Substitutions in a minibinder against a Cellia peptidase S1 domain-containing protein

The target, a peptidase S1 domain-containing protein from Cellia (possibly a single domain of it): MDPEEVTITENNLDNRPVVEVFGRQIDLSSILSKLETVLSKNPQIEEVRFIAGTIFKIDANLEQEVWRGRNVVVHAKEVIVCQPVHWNVSGKDRLHTYEQTAGTATDGNGLNGKDGYAGESGGNVLITARKIKCSDNLTITSNGGNGSNGQDGGNGVAGKDGTERRKDTQ

The starting minibinder, 77 residues long: MAILMQNGDFSFTARYRDENGEPRSREVSAEEANRILMAILDGELTDYDIKENIPKPPKKGSSGTIKPSDLDDEFED

Predicted starting complex, target first:
Amino acid sequence: MDPEEVTITENNLDNRPVVEVFGRQIDLSSILSKLETVLSKNPQIEEVRFIAGTIFKIDANLEQEVWRGRNVVVHAKEVIVCQPVHWNVSGKDRLHTYEQTAGTATDGNGLNGKDGYAGESGGNVLITARKIKCSDNLTITSNGGNGSNGQDGGNGVAGKDGTERRKDTQ
Amino acid sequence: MAILMQNGDFSFTARYRDENGEPRSREVSAEEANRILMAILDGELTDYDIKENIPKPPKKGSSGTIKPSDLDDEFED
């Protein structure tokens, strides 16, 4: 197959950093490795756009970490999914841990723990075409990522005259 | 015409220049946006583009519902 010229360009669309992939025909598998290298070097990119003048072939999985939480947009006259393909744009999990529990209020009640932080939202996928062939071959996963654990609540002390003395090792 | 959207509906704004060269915009349906995009790809329509307004991400169903107390926690101790 003769390679068609396909360009990969970083851009800002309406103040959003994106990568745009332009070509007359784009076979995803033929440019995926280069595209993933661009994304790994540019974690700020929020969205990847494929714009094909004739045909966009979905012939490769999106399964590496660089795709998590990213939007994927395809504009083409025709889209073909000739084999089973999985695109995973699920959000990343939040990596945060509280090291200590909540403390005790001056009245002796345990303090409520702080909330955990939310995980990253899943990415959005938009495909527009005159025709999408074999669309049932494409599976898209876009779950929200797991949030981090909240802080455990503080211990209360029993009774109004019972303050358990904490002798934390310091 | 074929449109596939995952994680909610995109909304679409068509942007163009009027007969006086002034920029204009209008909200369009997904169906109309697709027709415009196809015409742009065919070279039949110039000085038009479609802005896809990205939907808000779906909420993760686990949201921490535990509220902080009246005081911020301090660290260590």
């Amino acid at each position: 197959m003769d390679p068609e010229e396909v360009t990969i360009t970083e851009n800002n669309l309406d103040n959003r950093p994106v990568v745009e992939v332009f070509g007359r025909q784009i076979d995803l598998s033929s440019i995926l490795s280069k595209l993933e290298t661009v994304l790994s070097k540019n974690p700020q990119i929020e969205e990847v756009r494929f714009i094909a003048g004739t045909i966009f072939k979905i012939d490769a999985n999106l399964e590496q970490e660089v795709w998590r939480g990213r939007n994927v947009v395809v504009h083409a006259k025709e889209v073909i999914v000739c084999q089973p393909v999985h695109w995973n744009v699920s959000g990343k999990d939040r990596l945060h841990t509280y090291e200590q529990t909540a403390g005790t209020a001056t009245d002796g009640n345990g303090l409520n723990g702080k909330d955990g932080y939310a995980g990253e939202s899943g990415g959005n996928v938009l495909i527009t075409a005159r025709k999408i062939k074999c669309s049932d071959n494409l599976t898209i996963t876009s779950n929200g990522g797991n949030g981090s654990n909240g802080q455990d609540g503080g211990n209360g002390v029993a009774g109004k005259d019972g303050t358990e003395r904490r002798k934390d090792t310091q | 015409m074929a449109i596939l959207m995952q994680n909610g509906d995109f909304s679409f704004t068509a942007r163009y220049r009027d007969e006086n060269g002034e920029p204009r915009s209008r909200e369009v349906s997904a169906e109309e946006a697709n027709r415009i995009l196809m015409a742009i790809l065919d070279g039949e329509l110039t000085d038009y583009d479609i802005k896809e307004n990205i939907p808000k991400p779906p909420k993760k169903g686990s949201s921490g519902t535990i509220k902080p107390s009246d005081l911020d926690d301090e660290f260590e101790d």

The site centred on the target strand from Val125 to Ala129, which paired with the binder's first strand. A binder helix lay against target His75, Ala76 and Thr128, beside the basic Lys77 and Arg130, while binder loops reached toward target Asn124 and Ser142. All structures and effects on binding described here were computed, not measured. Each variant was made from the parent sequence, meaning the best design up to that point.

1. In p.Gln6Ile + p.Asp73Glu, the original glutamine had touched target Val125 and Ile140, and the aspartate target Lys114. With these substitutions, the binder was predicted to bind about as before, so the parent sequence stayed. Binder Glu73 made no lasting contact, but Ile6 kept the packing and a backbone hydrogen bond to target Val125, suggesting that the glutamine's amide was dispensable.

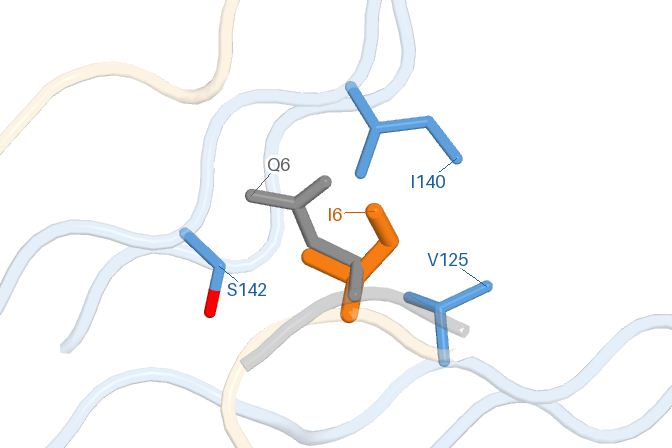
The p.Gln6Ile site, with the old side chain gray, the new one orange, and target Val125, Ile140 and Ser142 blue. In every panel, a dashed line is a polar contact in that particular model; only those that persist from model to model count as bonds in the text.

2. The binder was changed by p.Asp42Thr + p.Ile66Met. Its Asp42 had formed salt bridges with target Lys77 and Arg130, while its Ile66 had no stable partner. What followed was a large predicted impairment. Neither new residue engaged the target, the binder shifted, and its helix lost contacts with target Thr128 and Ala129. Removing the negative charge was the likeliest cause, though it was not tested alone.

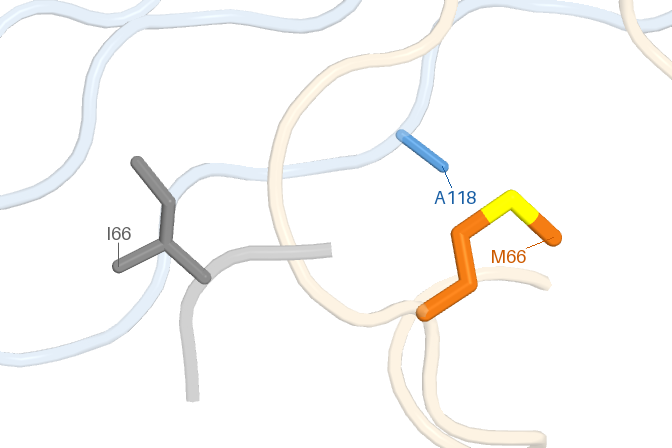
The p.Ile66Met site near target Ala118, with the old binder laid onto the new pose.

3. Before p.Lys60Tyr + p.Lys67Phe, binder Lys60 had touched target Gly144, Gly145 and Asn146, and binder Lys67 had been unengaged. Predicted binding stayed roughly where it was, and the parent sequence was kept. The tyrosine met only target Gly144 and the phenylalanine found no partner, so the lost lysine contacts probably mattered little.

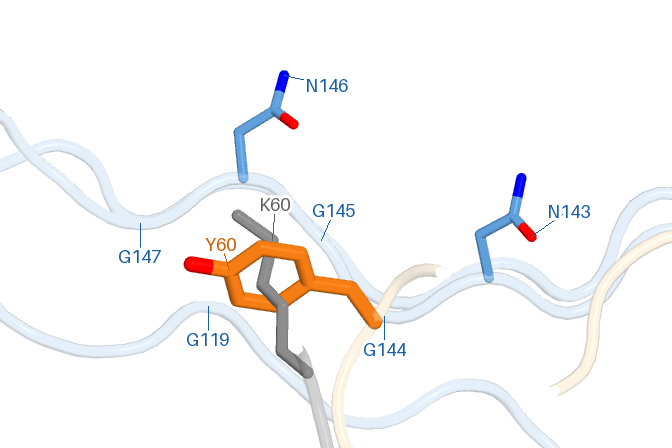
The p.Lys60Tyr site beside target Asn143 through Gly147.

4. Next came p.Asn7Ser + p.Asn34Met + p.Pro55Asn + p.Lys60Ser. The old residues had hydrogen-bonded to the target, the first at Gly123 and Ser142, the others at Ala129, Asn124 and Asn146 respectively. This variant was expected to bind far less avidly. In a shifted pose, binder Met34 offered packing in place of a hydrogen bond, Asn55 disengaged, and Ser7 and Ser60 moved to target Asn124 and Ala118. Several lost polar contacts may have added up.

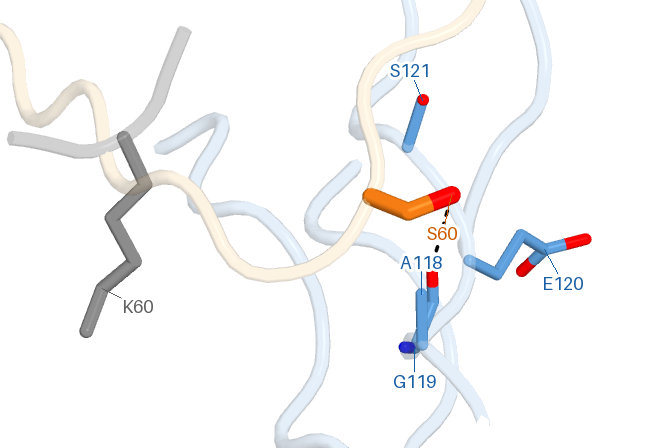
The p.Lys60Ser site near target Ala118 through Ser121, with the old binder superimposed on the new pose.

5. The substitutions p.Ile3Met + p.Leu4Val + p.Leu37Val + p.Ile66Val replaced three residues facing target His75, Ile127 and Thr128, plus the unengaged binder Ile66. The result was a predicted enhancement, and this became the parent sequence. Binder Val4 packed against target Ile127, and binder Met3 also reached target Leu126. As the pose moved, binder Val66 paired its backbone with target Leu138 and touched target Ile140. Valine's preference for strands may have encouraged this second stretch of pairing, although no substitution was isolated.

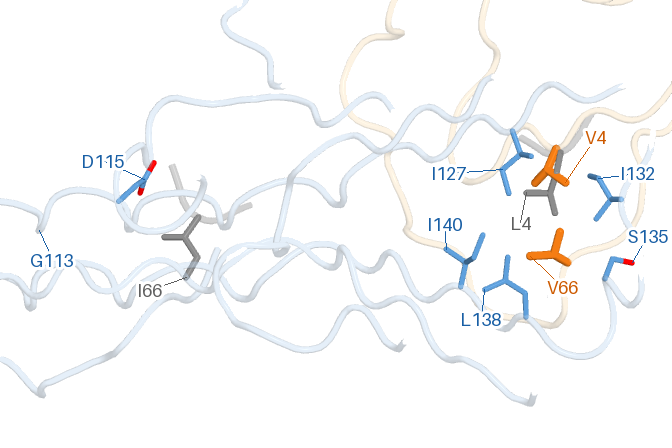
The p.Leu4Val and p.Ile66Val sites with target Ile127, Leu138 and Ile140.

6. In p.Met5Val + p.Asn7Tyr + p.Pro57Asn + p.Gly64His, the methionine and proline had only grazed the target, the asparagine had bonded to target Gly123 and Ser142, and the glycine to target Ile140. Computed binding got worse. Binder Val5 and Tyr7 now paired with target Ile127 and Val125, and binder Met3 took over the contacts of its neighbour Ala2. The first strand had apparently slipped by one residue into a poorer alignment.

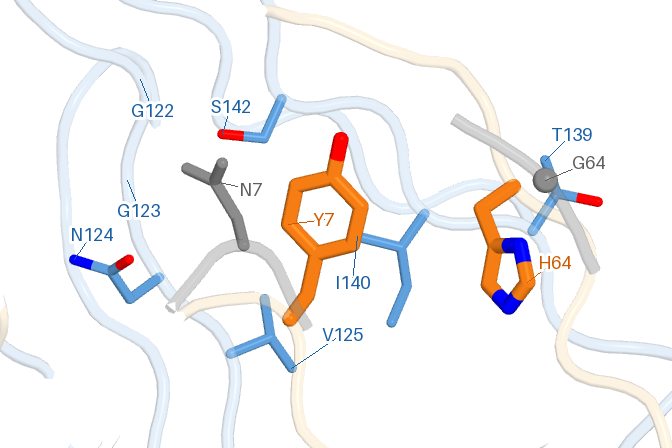
The p.Asn7Tyr and p.Gly64His sites with target Val125, Ile140 and Ser142.

7. The pair p.Gly8His + p.Lys67Asn replaced a glycine without a stable partner and a lysine salt-bridged to target Asp136. The binder was expected to hold the target much as before, and the parent sequence remained. The histidine stayed free and the asparagine touched target Asp115, so the salt bridge seemed to contribute little.

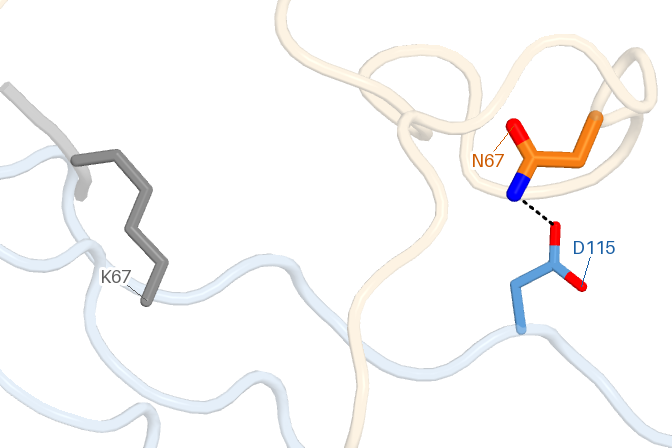
The p.Lys67Asn site near target Asp115, with the old binder overlaid on the new pose.

8. The binder was altered by p.Phe10Ile + p.Ser62Glu. The phenylalanine had rested on target Asn124 and Leu126, and the serine's backbone had paired with target Ser142. A predicted impairment followed. The isoleucine retained only target Leu126, while the glutamate gave up the pairing and touched target Ala118. Reduced coverage by the smaller isoleucine may have contributed.

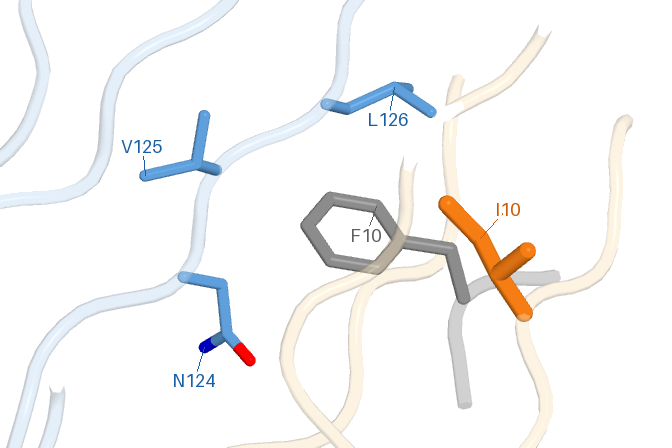
The p.Phe10Ile site with target Asn124, Val125 and Leu126.

9. With p.Val37Asn + p.Val66Arg, polar residues replaced one valine lying against target His75 and Thr128 and another against target Leu138 and Ile140. Modelled binding got much worse. The binder moved, its Asn37 barely reached the old partners, and its Arg66 lost both packing and backbone pairing. These patches probably needed nonpolar side chains, though their separate costs were unknown.

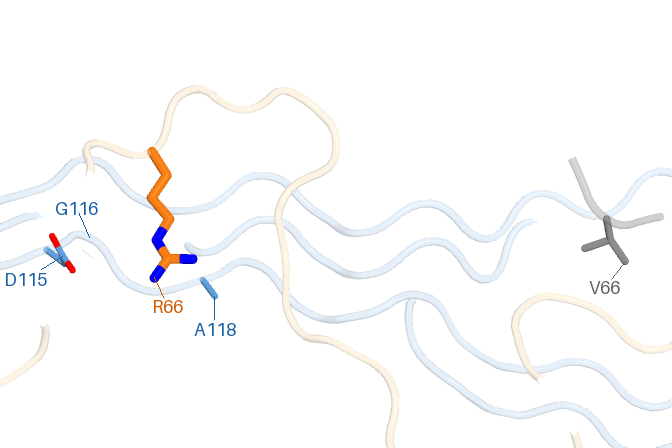
The p.Val66Arg site near target Asp115, Gly116 and Ala118, with the old binder placed on the new pose.

10. Before p.Met38Ile + p.Ser63Trp, the methionine had spanned target Ala76, Thr128, Ala129 and Arg130, and the serine had hydrogen-bonded to target Thr141. The variant was predicted to bind less avidly. The isoleucine reached only target Ala129 and Arg130, and the tryptophan settled on nothing. A shorter, branched side chain probably could not match methionine's reach.

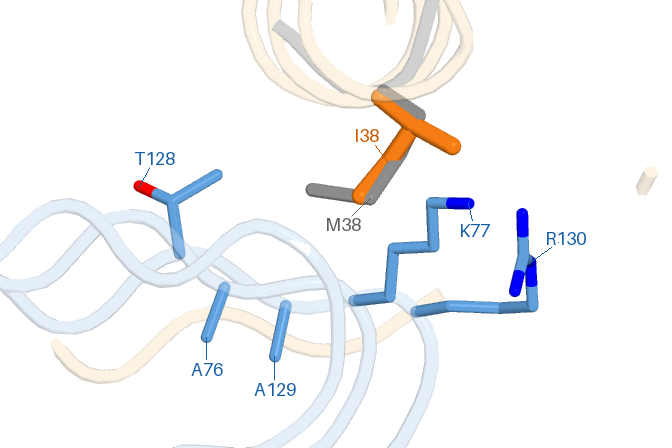
The p.Met38Ile site with target Ala76, Lys77 and Thr128 through Arg130.

11. The binder received p.Gly64Ile + p.Pro68Ala, at a glycine paired with target Ile140 and a proline resting on target Ser135. Predicted binding was enhanced, and both were carried forward. The isoleucine kept the pairing, and the alanine's backbone hydrogen-bonded to target Ser135. Unlike proline, alanine has a backbone NH to donate, which might explain the gain, as might isoleucine's preference for strands.

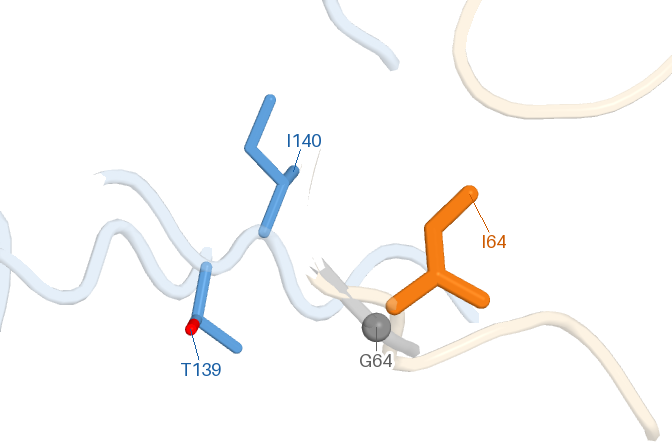
The p.Gly64Ile site beside target Thr139 and Ile140.

12. In p.Asn7Tyr + p.Asp72Leu, the asparagine had by now been bonding through its backbone to target Asn124, and the aspartate had lacked a partner. Computed binding got better, giving a new parent sequence. The tyrosine kept that bond, and the leucine packed against target Ile132. The second paired stretch also realigned, with binder Ile64 now opposite target Ser142. The added hydrophobic contact was a plausible contributor, but its effect could not be separated from the tyrosine's.

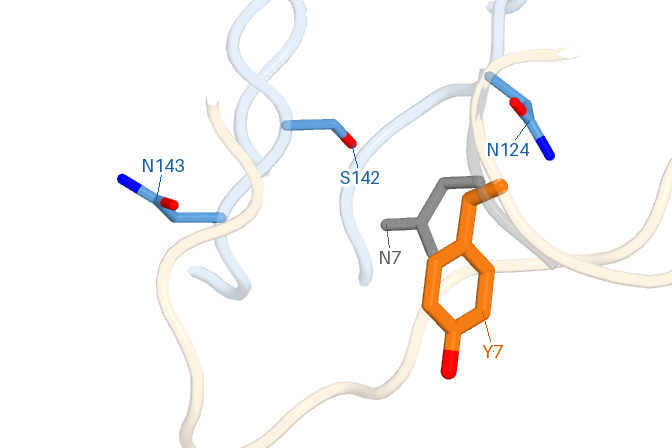
The p.Asn7Tyr site with target Asn124, Ser142 and Asn143.

13. The pair p.Phe12His + p.Ile64Phe replaced a ring lying on target Leu126 and an isoleucine whose backbone bonded to target Ser142 and Asn143. The binder was expected to bind far less avidly. Both new residues kept those contacts, leaving no clear local explanation. Elsewhere, binder Met1 and Ala2 lost their pairing with target Arg130 and Ala129, so disturbance of the first strand may have mattered.

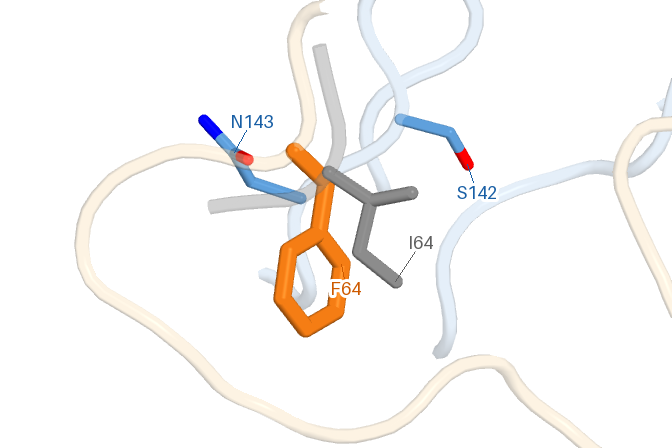
The p.Ile64Phe site beside target Ser142 and Asn143.

14. The binder was changed by p.Ser63Ala + p.Ser69Ala. The first serine had hydrogen-bonded to target Asn143, and the second had touched target Ser135 and Asp136. Essentially no net effect was predicted, and the parent sequence stayed. Binder Ala63 lost the hydrogen bond, while Ala69 preserved its packing and backbone pairing. Neither hydroxyl appeared necessary.

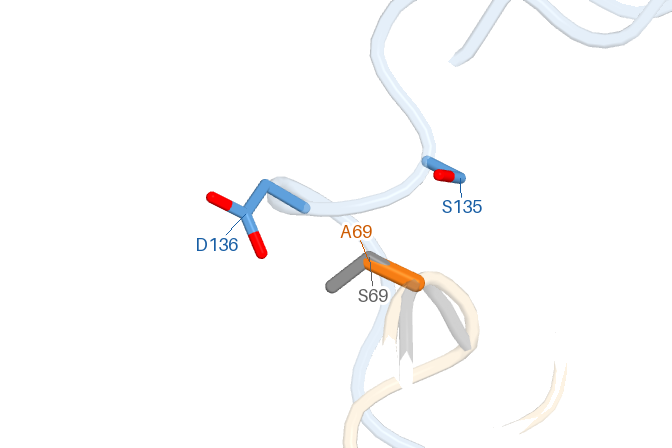
The p.Ser69Ala site with target Ser135 and Asp136.

15. Next was p.Met5His + p.Phe12Tyr + p.Arg15Tyr + p.Asn34His. The methionine and phenylalanine had lain by target Leu126, the arginine had salt-bridged to target Asp14, and the asparagine had met target Thr128 and Ala129. Predicted binding got far worse. Binder His34 kept its contacts and His5 packed against target Leu126, but binder Tyr12 only skimmed that leucine and the salt bridge disappeared. Either loss could have been costly.

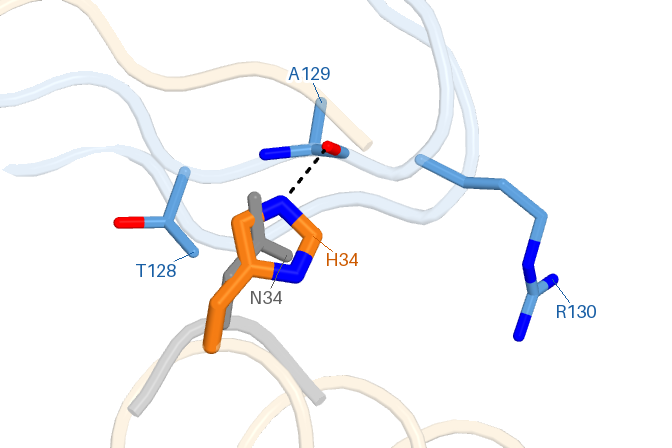
The p.Asn34His site with target Thr128, Ala129 and Arg130.

16. In p.Gln6Leu + p.Phe10Met + p.Ile54Met + p.Lys59Ala, the old residues had together covered target Ser121, Asn124 through Leu126, and Ile140. The variant was expected to bind about as before and was not adopted. The leucine kept the backbone bond to target Val125, both methionines touched target Asn124 and Leu126, and the alanine met target Gly119 and Glu120. Flexible nonpolar side chains apparently served as adequate replacements.

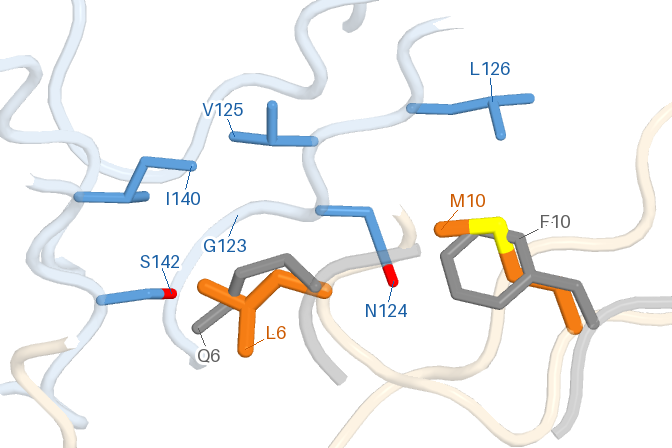
The p.Gln6Leu and p.Phe10Met sites with target Asn124, Val125, Leu126 and Ile140.

17. The binder received p.Val37Asp + p.Leu41Phe + p.Lys56Arg + p.Ser63Thr. On the target, the valine had touched His75 and Thr128, the leucine Ala76 and Lys77, the lysine Ser121, and the serine Asn143. A large predicted impairment followed. The pose changed, the phenylalanine moved to target Arg24 and Gly53, and the other new residues made little or no contact. As with asparagine earlier, a polar residue at binder position 37 probably suited its packing role poorly.

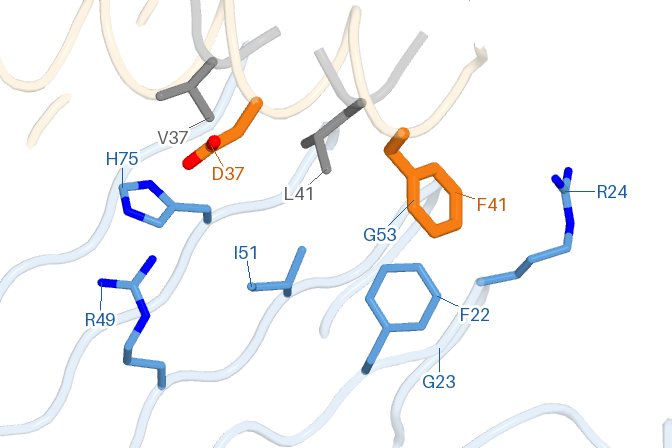
The p.Leu41Phe and p.Val37Asp sites with target Arg24, Arg49, Gly53 and His75.

The best design overall was variant 12, which had a confidently modelled interface and far better predicted binding than the start. It carried p.Ile3Met + p.Leu4Val + p.Asn7Tyr + p.Leu37Val + p.Gly64Ile + p.Ile66Val + p.Pro68Ala + p.Asp72Leu.

Its sequence: MAMVMQYGDFSFTARYRDENGEPRSREVSAEEANRIVMAILDGELTDYDIKENIPKPPKKGSSITVKASDLLDEFED

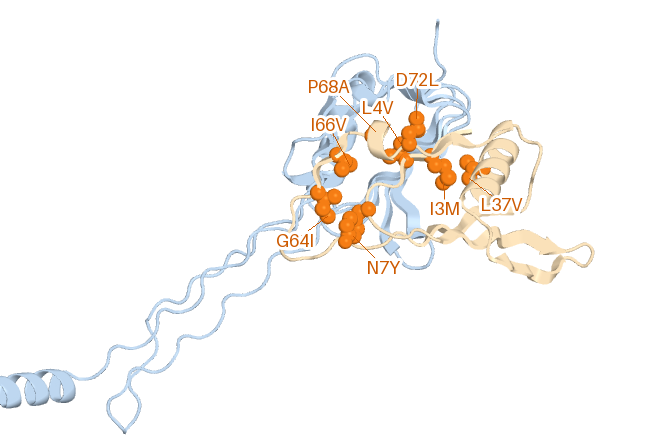
The final complex, with the target pale blue, the binder pale orange, and side chains that differ from the start shown as orange spheres.

The predictions favored backbone pairing along two stretches of the target: binder residues 1 to 6 against target Val125 through Arg130, and binder residues 64 to 69 against target Ser135 through Ser142. The favored binder had beta-branched side chains at 4, 64 and 66, alanine at 68, and a leucine at 72 reaching target Ile132. Its helix offered an aliphatic residue at 37, a long methionine at 38, leucine at 41, and an acid at 42 facing target Lys77 and Arg130. Target Leu126 was covered by binder Phe12 and by phenylalanine or methionine at 10, while binder Arg15 and the unvaried Glu52 complemented target Asp14 and Arg49.

Binder positions 6, 67 and 69 tolerated the substitutions tried. The predictions disfavored variants with polar residues at 37, arginine at 66, aromatic rings at 63 or 64, more polar rings at 12, or no charge at 15 or 42, as well as those in which the first strand slipped. Because every variant combined substitutions, each of these single-position preferences remains an inference.